# Mutating a nanobody against a regulator of ribonuclease activity B domain

The target is a regulator of ribonuclease activity B domain-containing protein from Pseudomonadota.

Target sequence: MIKNFPNDDDGDVLKGLQEKGVDLNQPRKIEYYCYAENESVAFKIAAKIEDLGYQCDVFHDENASSIDKVYSVYCAQIMVPAYDDIIRTQSELNSALSNFNTKCDGWGTLVE

Starting nanobody, numbered sequentially like the target: EVQLVESGGGLVQAGGSLRLSCVASGIIYDFFVMAWYRQPPGNERDWVATIIFRRTYYADSVKGRFTVSRDNAKNTLYLQMNSLEPEDTATYYCWDIRSEIWGQGTLVTVSS

Co-folded model of the target and the binder:
């Protein structure tokens, strides 16, 4: 089914996925992202979000010394990527992240 | 698998501008943790810039002259290079931090 999405960042991701042939009515692994200022904070964020039922991974660029203290946290769950659910999930993650001086910077999914 | 293809390099006079592109496949584009590196002739590969979600970081030598951006619909990361100097001559590579994949590079030559 072809769907219309709002003209915003989240809608643009959904439009792109639909254009690539992703069936947006099926559950798939959706990853949500935030950053952390250091490794300790990154793992605390990951632990907090894993308590909500997500699978989280922590990454940083080992080759860039000037940014090696900046980490990315990917938190994934299986969900149907409906626009309203994506927006609600980001709001819920931002509430869980309120004590870490960070927020969800967006989301995505692997496309083959 | 992740594949990265750079393009947009060429010969430009000092003071000129170029925009490099890195097309990525098989990865999540909205929130890539990606970097640009460059290898001057006869020298080691140097870090240029990193994008982590919506945040960008730059080496001191390129701050204010280079800008990283992305186009989610085209699965493309860009490096806008302004006020080019002969010292910017190098092969430029994009690097996907999550998959640890390098592109094959695109040559930029800045003539005086």

All structures and binding outcomes here are predictions from modeled complexes, not measurements.

## Trial 1

Is my colleague right that p.Ile28Phe/p.Asp30Val lowers predicted binding relative to the starting design?

No, it rises, making this variant the parent for further mutations. In CDR1, Ile28 only grazes the target, whereas Phe28 lies against target helix residues Gly16, Leu17 and Lys20, plus Val111. Both new residues form backbone hydrogen bonds, to target Thr109 and Trp107 respectively, probably anchoring the loop along that strand.

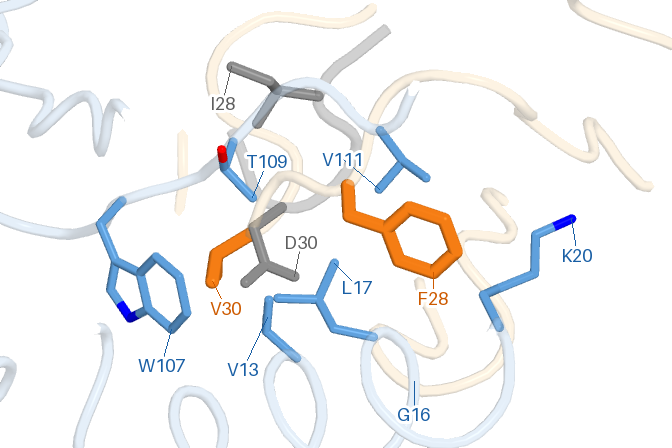
Mutations p.Ile28Phe/p.Asp30Val near target Val13, Leu17 and Trp107, with old side chains gray, new ones orange and target residues blue. Dashes in these pictures mark polar contacts in a single prediction; the discussion ignores those that don't recur across predictions.

## Trial 2

After p.Ile52Leu/p.Trp95Met, does predicted binding go down?

Yes, it does, so the parent stays. CDR2's Leu52 meets target Val70 as isoleucine does, while CDR3's Met95 loses only a faint touch on target Asp61. These contacts hardly explain the decline.

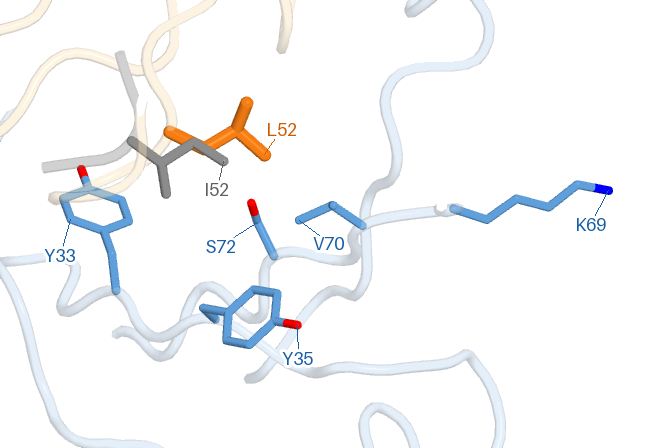
Mutation p.Ile52Leu near target Tyr35 and Val70.

## Trial 3

I might order p.Phe28Ser/p.Phe53Asp/p.Tyr57Val. Is it predicted to bind better or worse than the parent?

Far worse, and no reliable binding arrangement emerges. The variant removes aromatic rings that rest on the target's helix, Tyr33 and Ile67, respectively. Their individual effects cannot be separated.

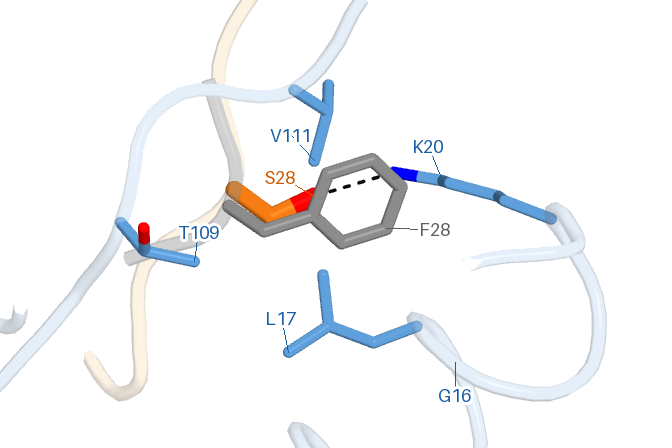
Mutation p.Phe28Ser near target Gly16, Leu17 and Lys20.

## Trial 4

Would p.Phe28Glu/p.Ile52Thr/p.Tyr57Gly be worth keeping for binding?

No, predicted binding falls steeply, and the binder's placement is again uncertain. Glutamate plausibly suits the nonpolar patch around target Leu17 poorly, but the side chains meeting target Val70 and Ile67 also shrink.

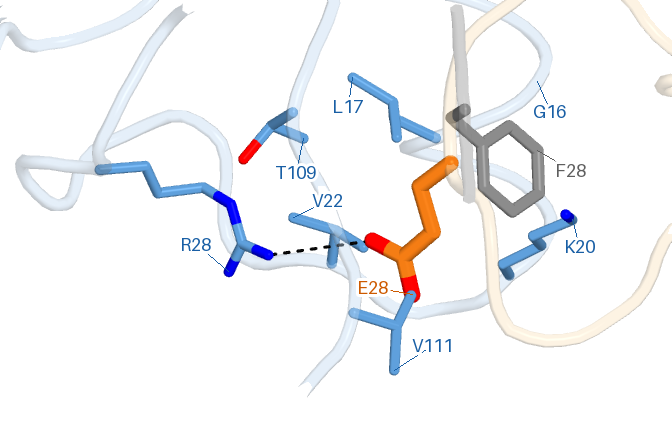
Mutation p.Phe28Glu near target Leu17, Lys20 and Val111.

## Trial 5

My colleague expects p.Phe32Pro/p.Tyr57Phe/p.Ile97Glu to bind more poorly than the parent. Do you agree?

No, it is predicted to bind more strongly and becomes the parent. In CDR3, Ile97 leans on target Asp61, whereas Glu97 hydrogen-bonds to the hydroxyls of target Ser72 and Tyr74, a plausible source of the gain. Pro32 brushes target Tyr33, and Phe57 retains the contact with target Ile67.

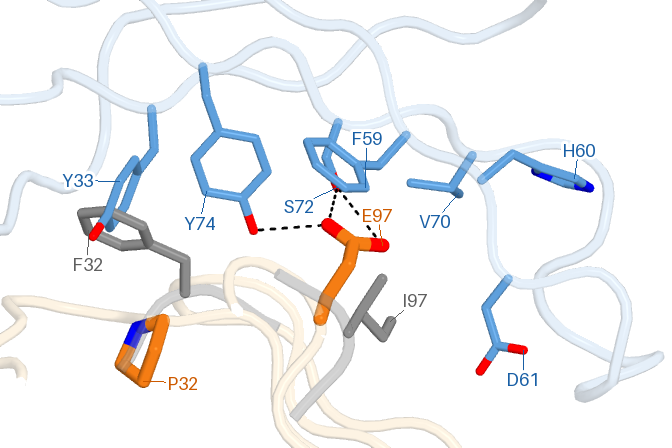
Mutations p.Ile97Glu/p.Phe32Pro near target Tyr33, Ser72 and Tyr74.

## Trial 6

Does modeled binding drop after p.Phe53Gly?

No, it goes up, and the mutation is kept. Phe53 covers target Tyr33, Cys34, Tyr35 and Asp105, while glycine merely skims Tyr35. However, binder Val33 and Ile52 now reach that tyrosine, suggesting that removing the ring lets its neighbors settle closer.

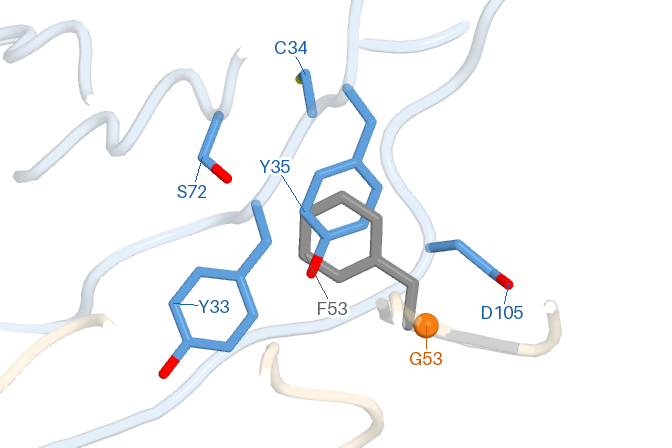
Mutation p.Phe53Gly near target Tyr33, Tyr35 and Asp105.

## Trial 7

Before I order p.Ile52Arg, is its predicted binding better or worse than the parent's?

Neither, it is about the same, so the parent stays. Arginine preserves the packing on target Tyr35 and Val70 and adds a salt bridge to target Asp68. The cost of taking those charges out of water may offset their attraction.

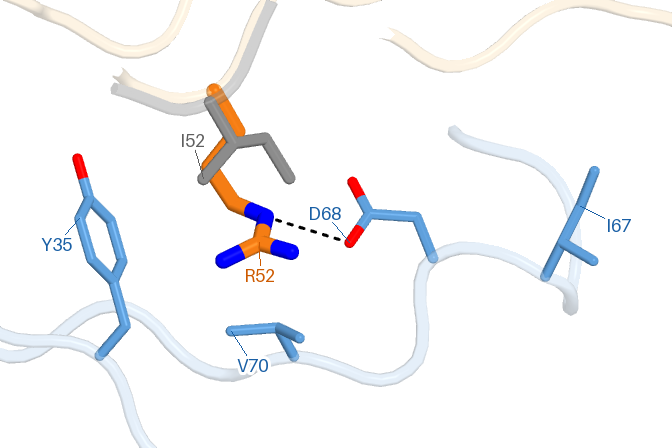
Mutation p.Ile52Arg near target Tyr35, Asp68 and Val70.

## Trial 8

If p.Phe28Ile/p.Val30Pro/p.Val33His were adopted, would binding benefit?

No, predicted binding declines sharply. Ile28 lacks phenylalanine's helix contacts, and Pro30, having no amide hydrogen, loses the backbone bond to target Trp107. His33 hydrogen-bonds to target Ser72, but the binder shifts, probably because CDR1 loses its anchoring.

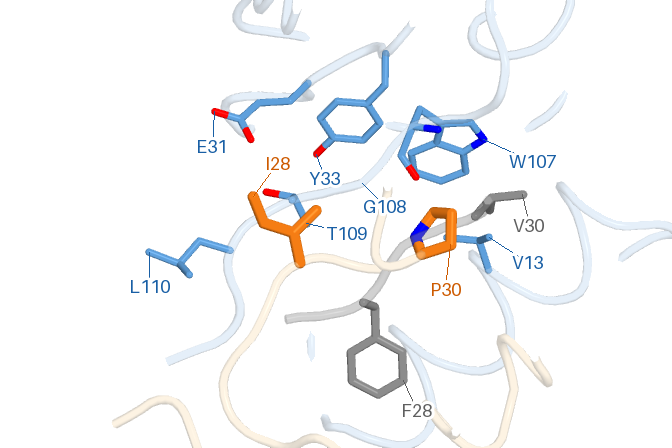
Mutations p.Phe28Ile/p.Val30Pro near target Val13, Trp107 and Thr109.

## Trial 9

Is it true that p.Phe28Leu/p.Tyr29Lys/p.Phe31Leu/p.Glu97Met has weaker predicted binding than the parent?

Yes, much weaker. Leu28 keeps only part of phenylalanine's patch, Lys29 leaves target Tyr33, and Leu31 finds no lasting partner. Met97 cannot reproduce glutamate's hydrogen bonds. The binder shifts, and any of these losses could contribute.

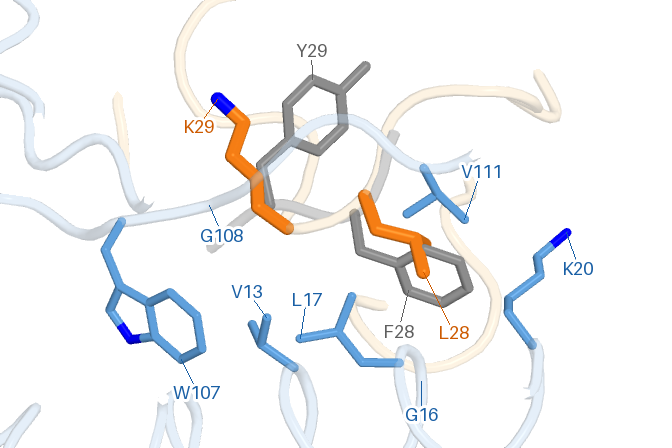
Mutations p.Phe28Leu/p.Tyr29Lys near target Leu17, Lys20 and Val111.

## Trial 10

With p.Gly53Ser/p.Glu97Asp, does computed binding go down?

Yes, and the parent is retained. Ser53 gains a hydrogen bond to target Asp105. The shorter Asp97 still bonds to target Ser72 and Tyr74 but stops packing against Phe59 and Tyr74, so glutamate's length may matter, as may the added bulk at binder position 53.

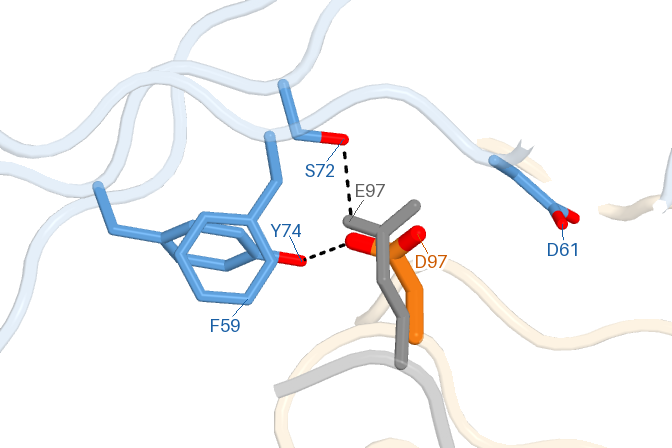
Mutation p.Glu97Asp near target Phe59, Ser72 and Tyr74.

## Trial 11

I am considering p.Phe31Asn/p.Val33Pro/p.Ile52Arg/p.Glu100Arg. Should I expect better or worse binding than the parent's?

Better; predicted binding improves, and this becomes the parent. Asn31 trades contacts with target Asp9 and Tyr35 for a hydrogen bond to Asp105. Pro33 nestles among target Tyr33, Tyr35 and Tyr74, where valine meets only Tyr35. Arg52 engages target Asp68 and Ser72, while Arg100 stays on target Phe59, its charge perhaps suiting this acidic surface. Since Arg52 alone is neutral, the gain probably needs at least one other mutation.

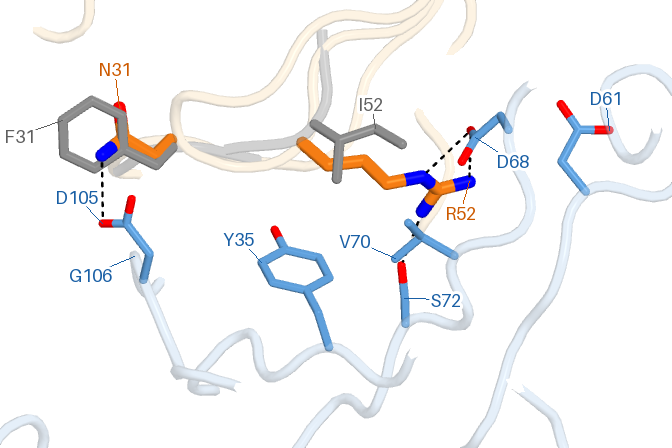
Mutations p.Ile52Arg/p.Phe31Asn near target Asp68, Ser72 and Asp105.

## Trial 12

Is p.Tyr29Phe/p.Val30Leu/p.Arg55Glu/p.Arg100Lys worth adopting for binding?

No, predicted binding declines. Phe29 and Lys100 keep their partners, while Leu30 exchanges target Val13 for Asp10. Reversing the charge at binder position 55 removes a salt bridge to target Glu37, a likely contributor.

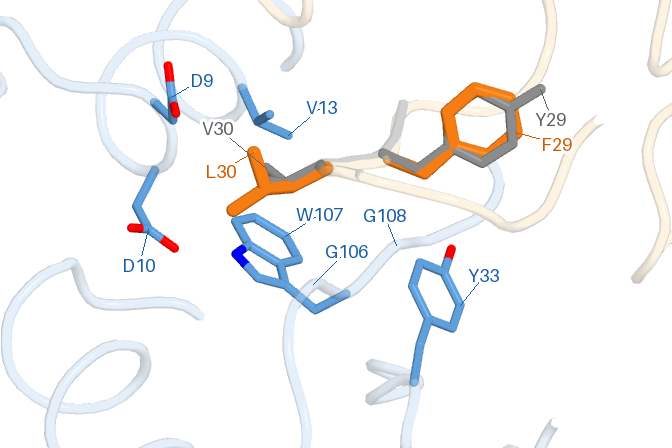
Mutations p.Val30Leu/p.Tyr29Phe near target Val13, Tyr33 and Trp107.

## Trial 13

A colleague thinks p.Ile27Phe/p.Arg52Ile weakens predicted binding. Is that so?

Yes, it falls below the parent's. Phe27 loses isoleucine's contact with target Leu110, and Ile52 retains only target Tyr35, giving up Asp68, Val70 and Ser72. Arginine may matter more in this parent, or Phe27 may be responsible.

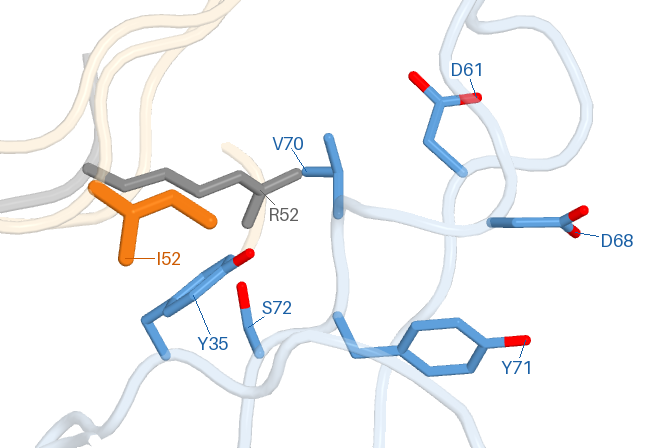
Mutation p.Arg52Ile near target Tyr35, Asp68 and Ser72.

## Trial 14

Does predicted binding fall after p.Phe57Val/p.Tyr58Glu?

No, it stays level, and the parent is unchanged. Val57 keeps target Asp68 but loses Ile67 and Val70, while Glu58, like tyrosine, scarcely reaches target Ile67. This edge of the interface appears tolerant.

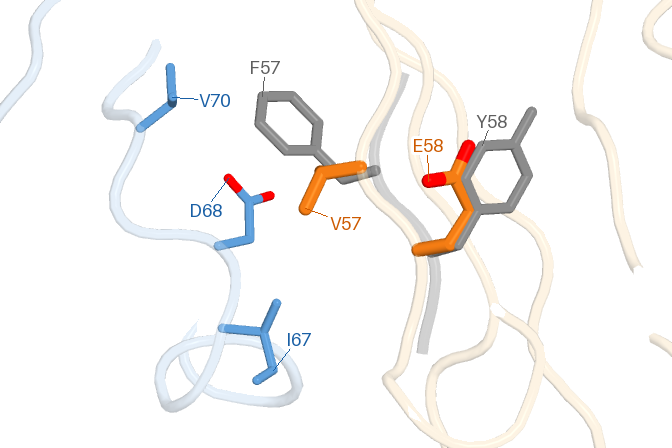
Mutations p.Phe57Val/p.Tyr58Glu near target Ile67, Asp68 and Val70.

## Trial 15

If I order p.Arg98Lys, will its predicted binding be better or worse than the parent's?

About the same, so arginine stays. Either CDR3 side chain forms salt bridges with target Glu31 and Asp57 and rests on Tyr74, suggesting that a long, positive residue suffices.

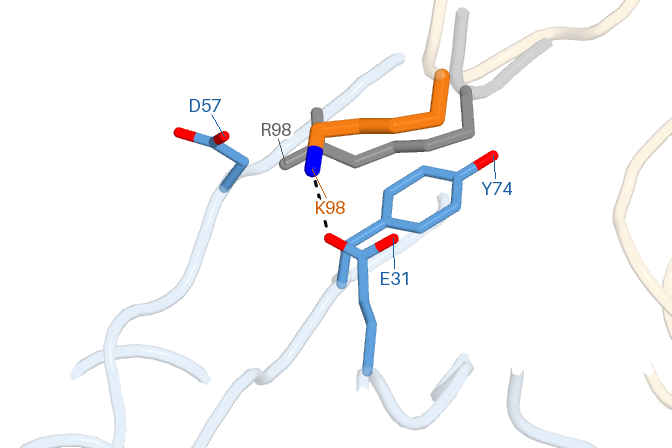
Mutation p.Arg98Lys near target Glu31, Asp57 and Tyr74.

## Trial 16

Would p.Asn31Leu/p.Gly53Ser/p.Arg54Asn/p.Trp95Glu be worth keeping for binding?

No, predicted binding drops greatly. Target Asp105 loses its hydrogen bond with Asn31 and salt bridge with Arg54, though Ser53 supplies a new bond. Glu95 replaces tryptophan's packing on target Phe59 and Asp61 with a negative charge beside Asp61, probably causing repulsion.

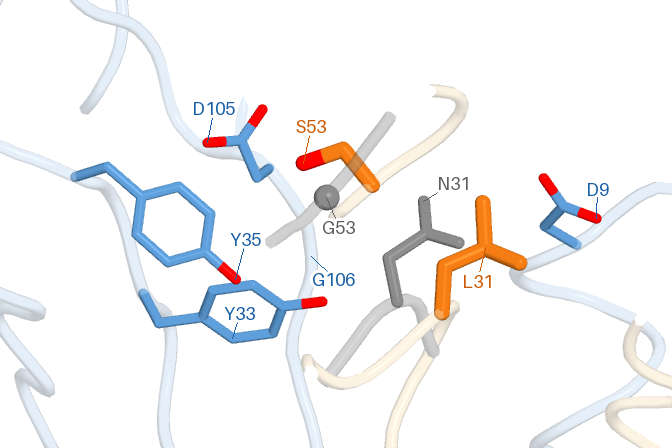
Mutations p.Asn31Leu/p.Gly53Ser near target Tyr33, Tyr35 and Asp105.

## What does this target want from a binder?

The best design comes from trial 11 and also carries the mutations of trials 1, 5 and 6. It is predicted to bind far better than the starting nanobody, with a confidently modeled interface.

Final sequence: EVQLVESGGGLVQAGGSLRLSCVASGIFYVNPPMAWYRQPPGNERDWVATIRGRRTFYADSVKGRFTVSRDNAKNTLYLQMNSLEPEDTATYYCWDERSRIWGQGTLVTVSS

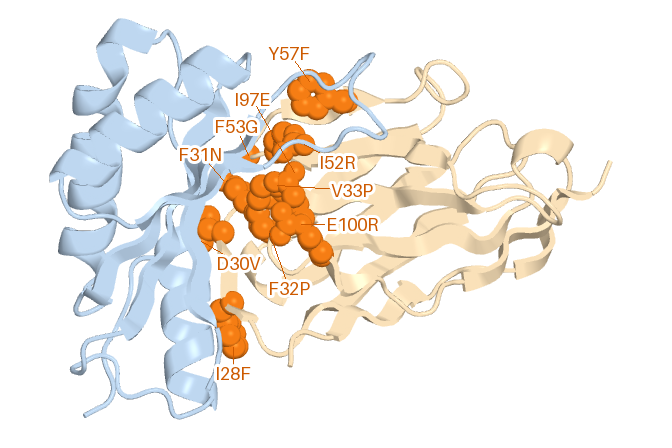
The final complex, with the target pale blue, the binder pale orange and side chains that differ from the start as orange spheres.

The predictions favor a CDR1 bonded along the target's strand, with aromatic Phe28 against the helix and compact, nonpolar Val30 beside target Trp107. They also favor Pro33 among the target's tyrosines, glycine at binder position 53, and Glu97 reaching target Ser72 and Tyr74. Target acids are met by binder Asn31, arginines at 52, 54 and 55, and either arginine or lysine at 98. Binder positions 57 and 58 appear more forgiving.

The predictions disfavor variants that replace Phe28, interrupt CDR1's backbone bonds, or put acids at binder positions 55 or 95 near the target's own. Most of these preferences are inferred from combined mutations; only Gly53 improves predicted binding in a trial of its own.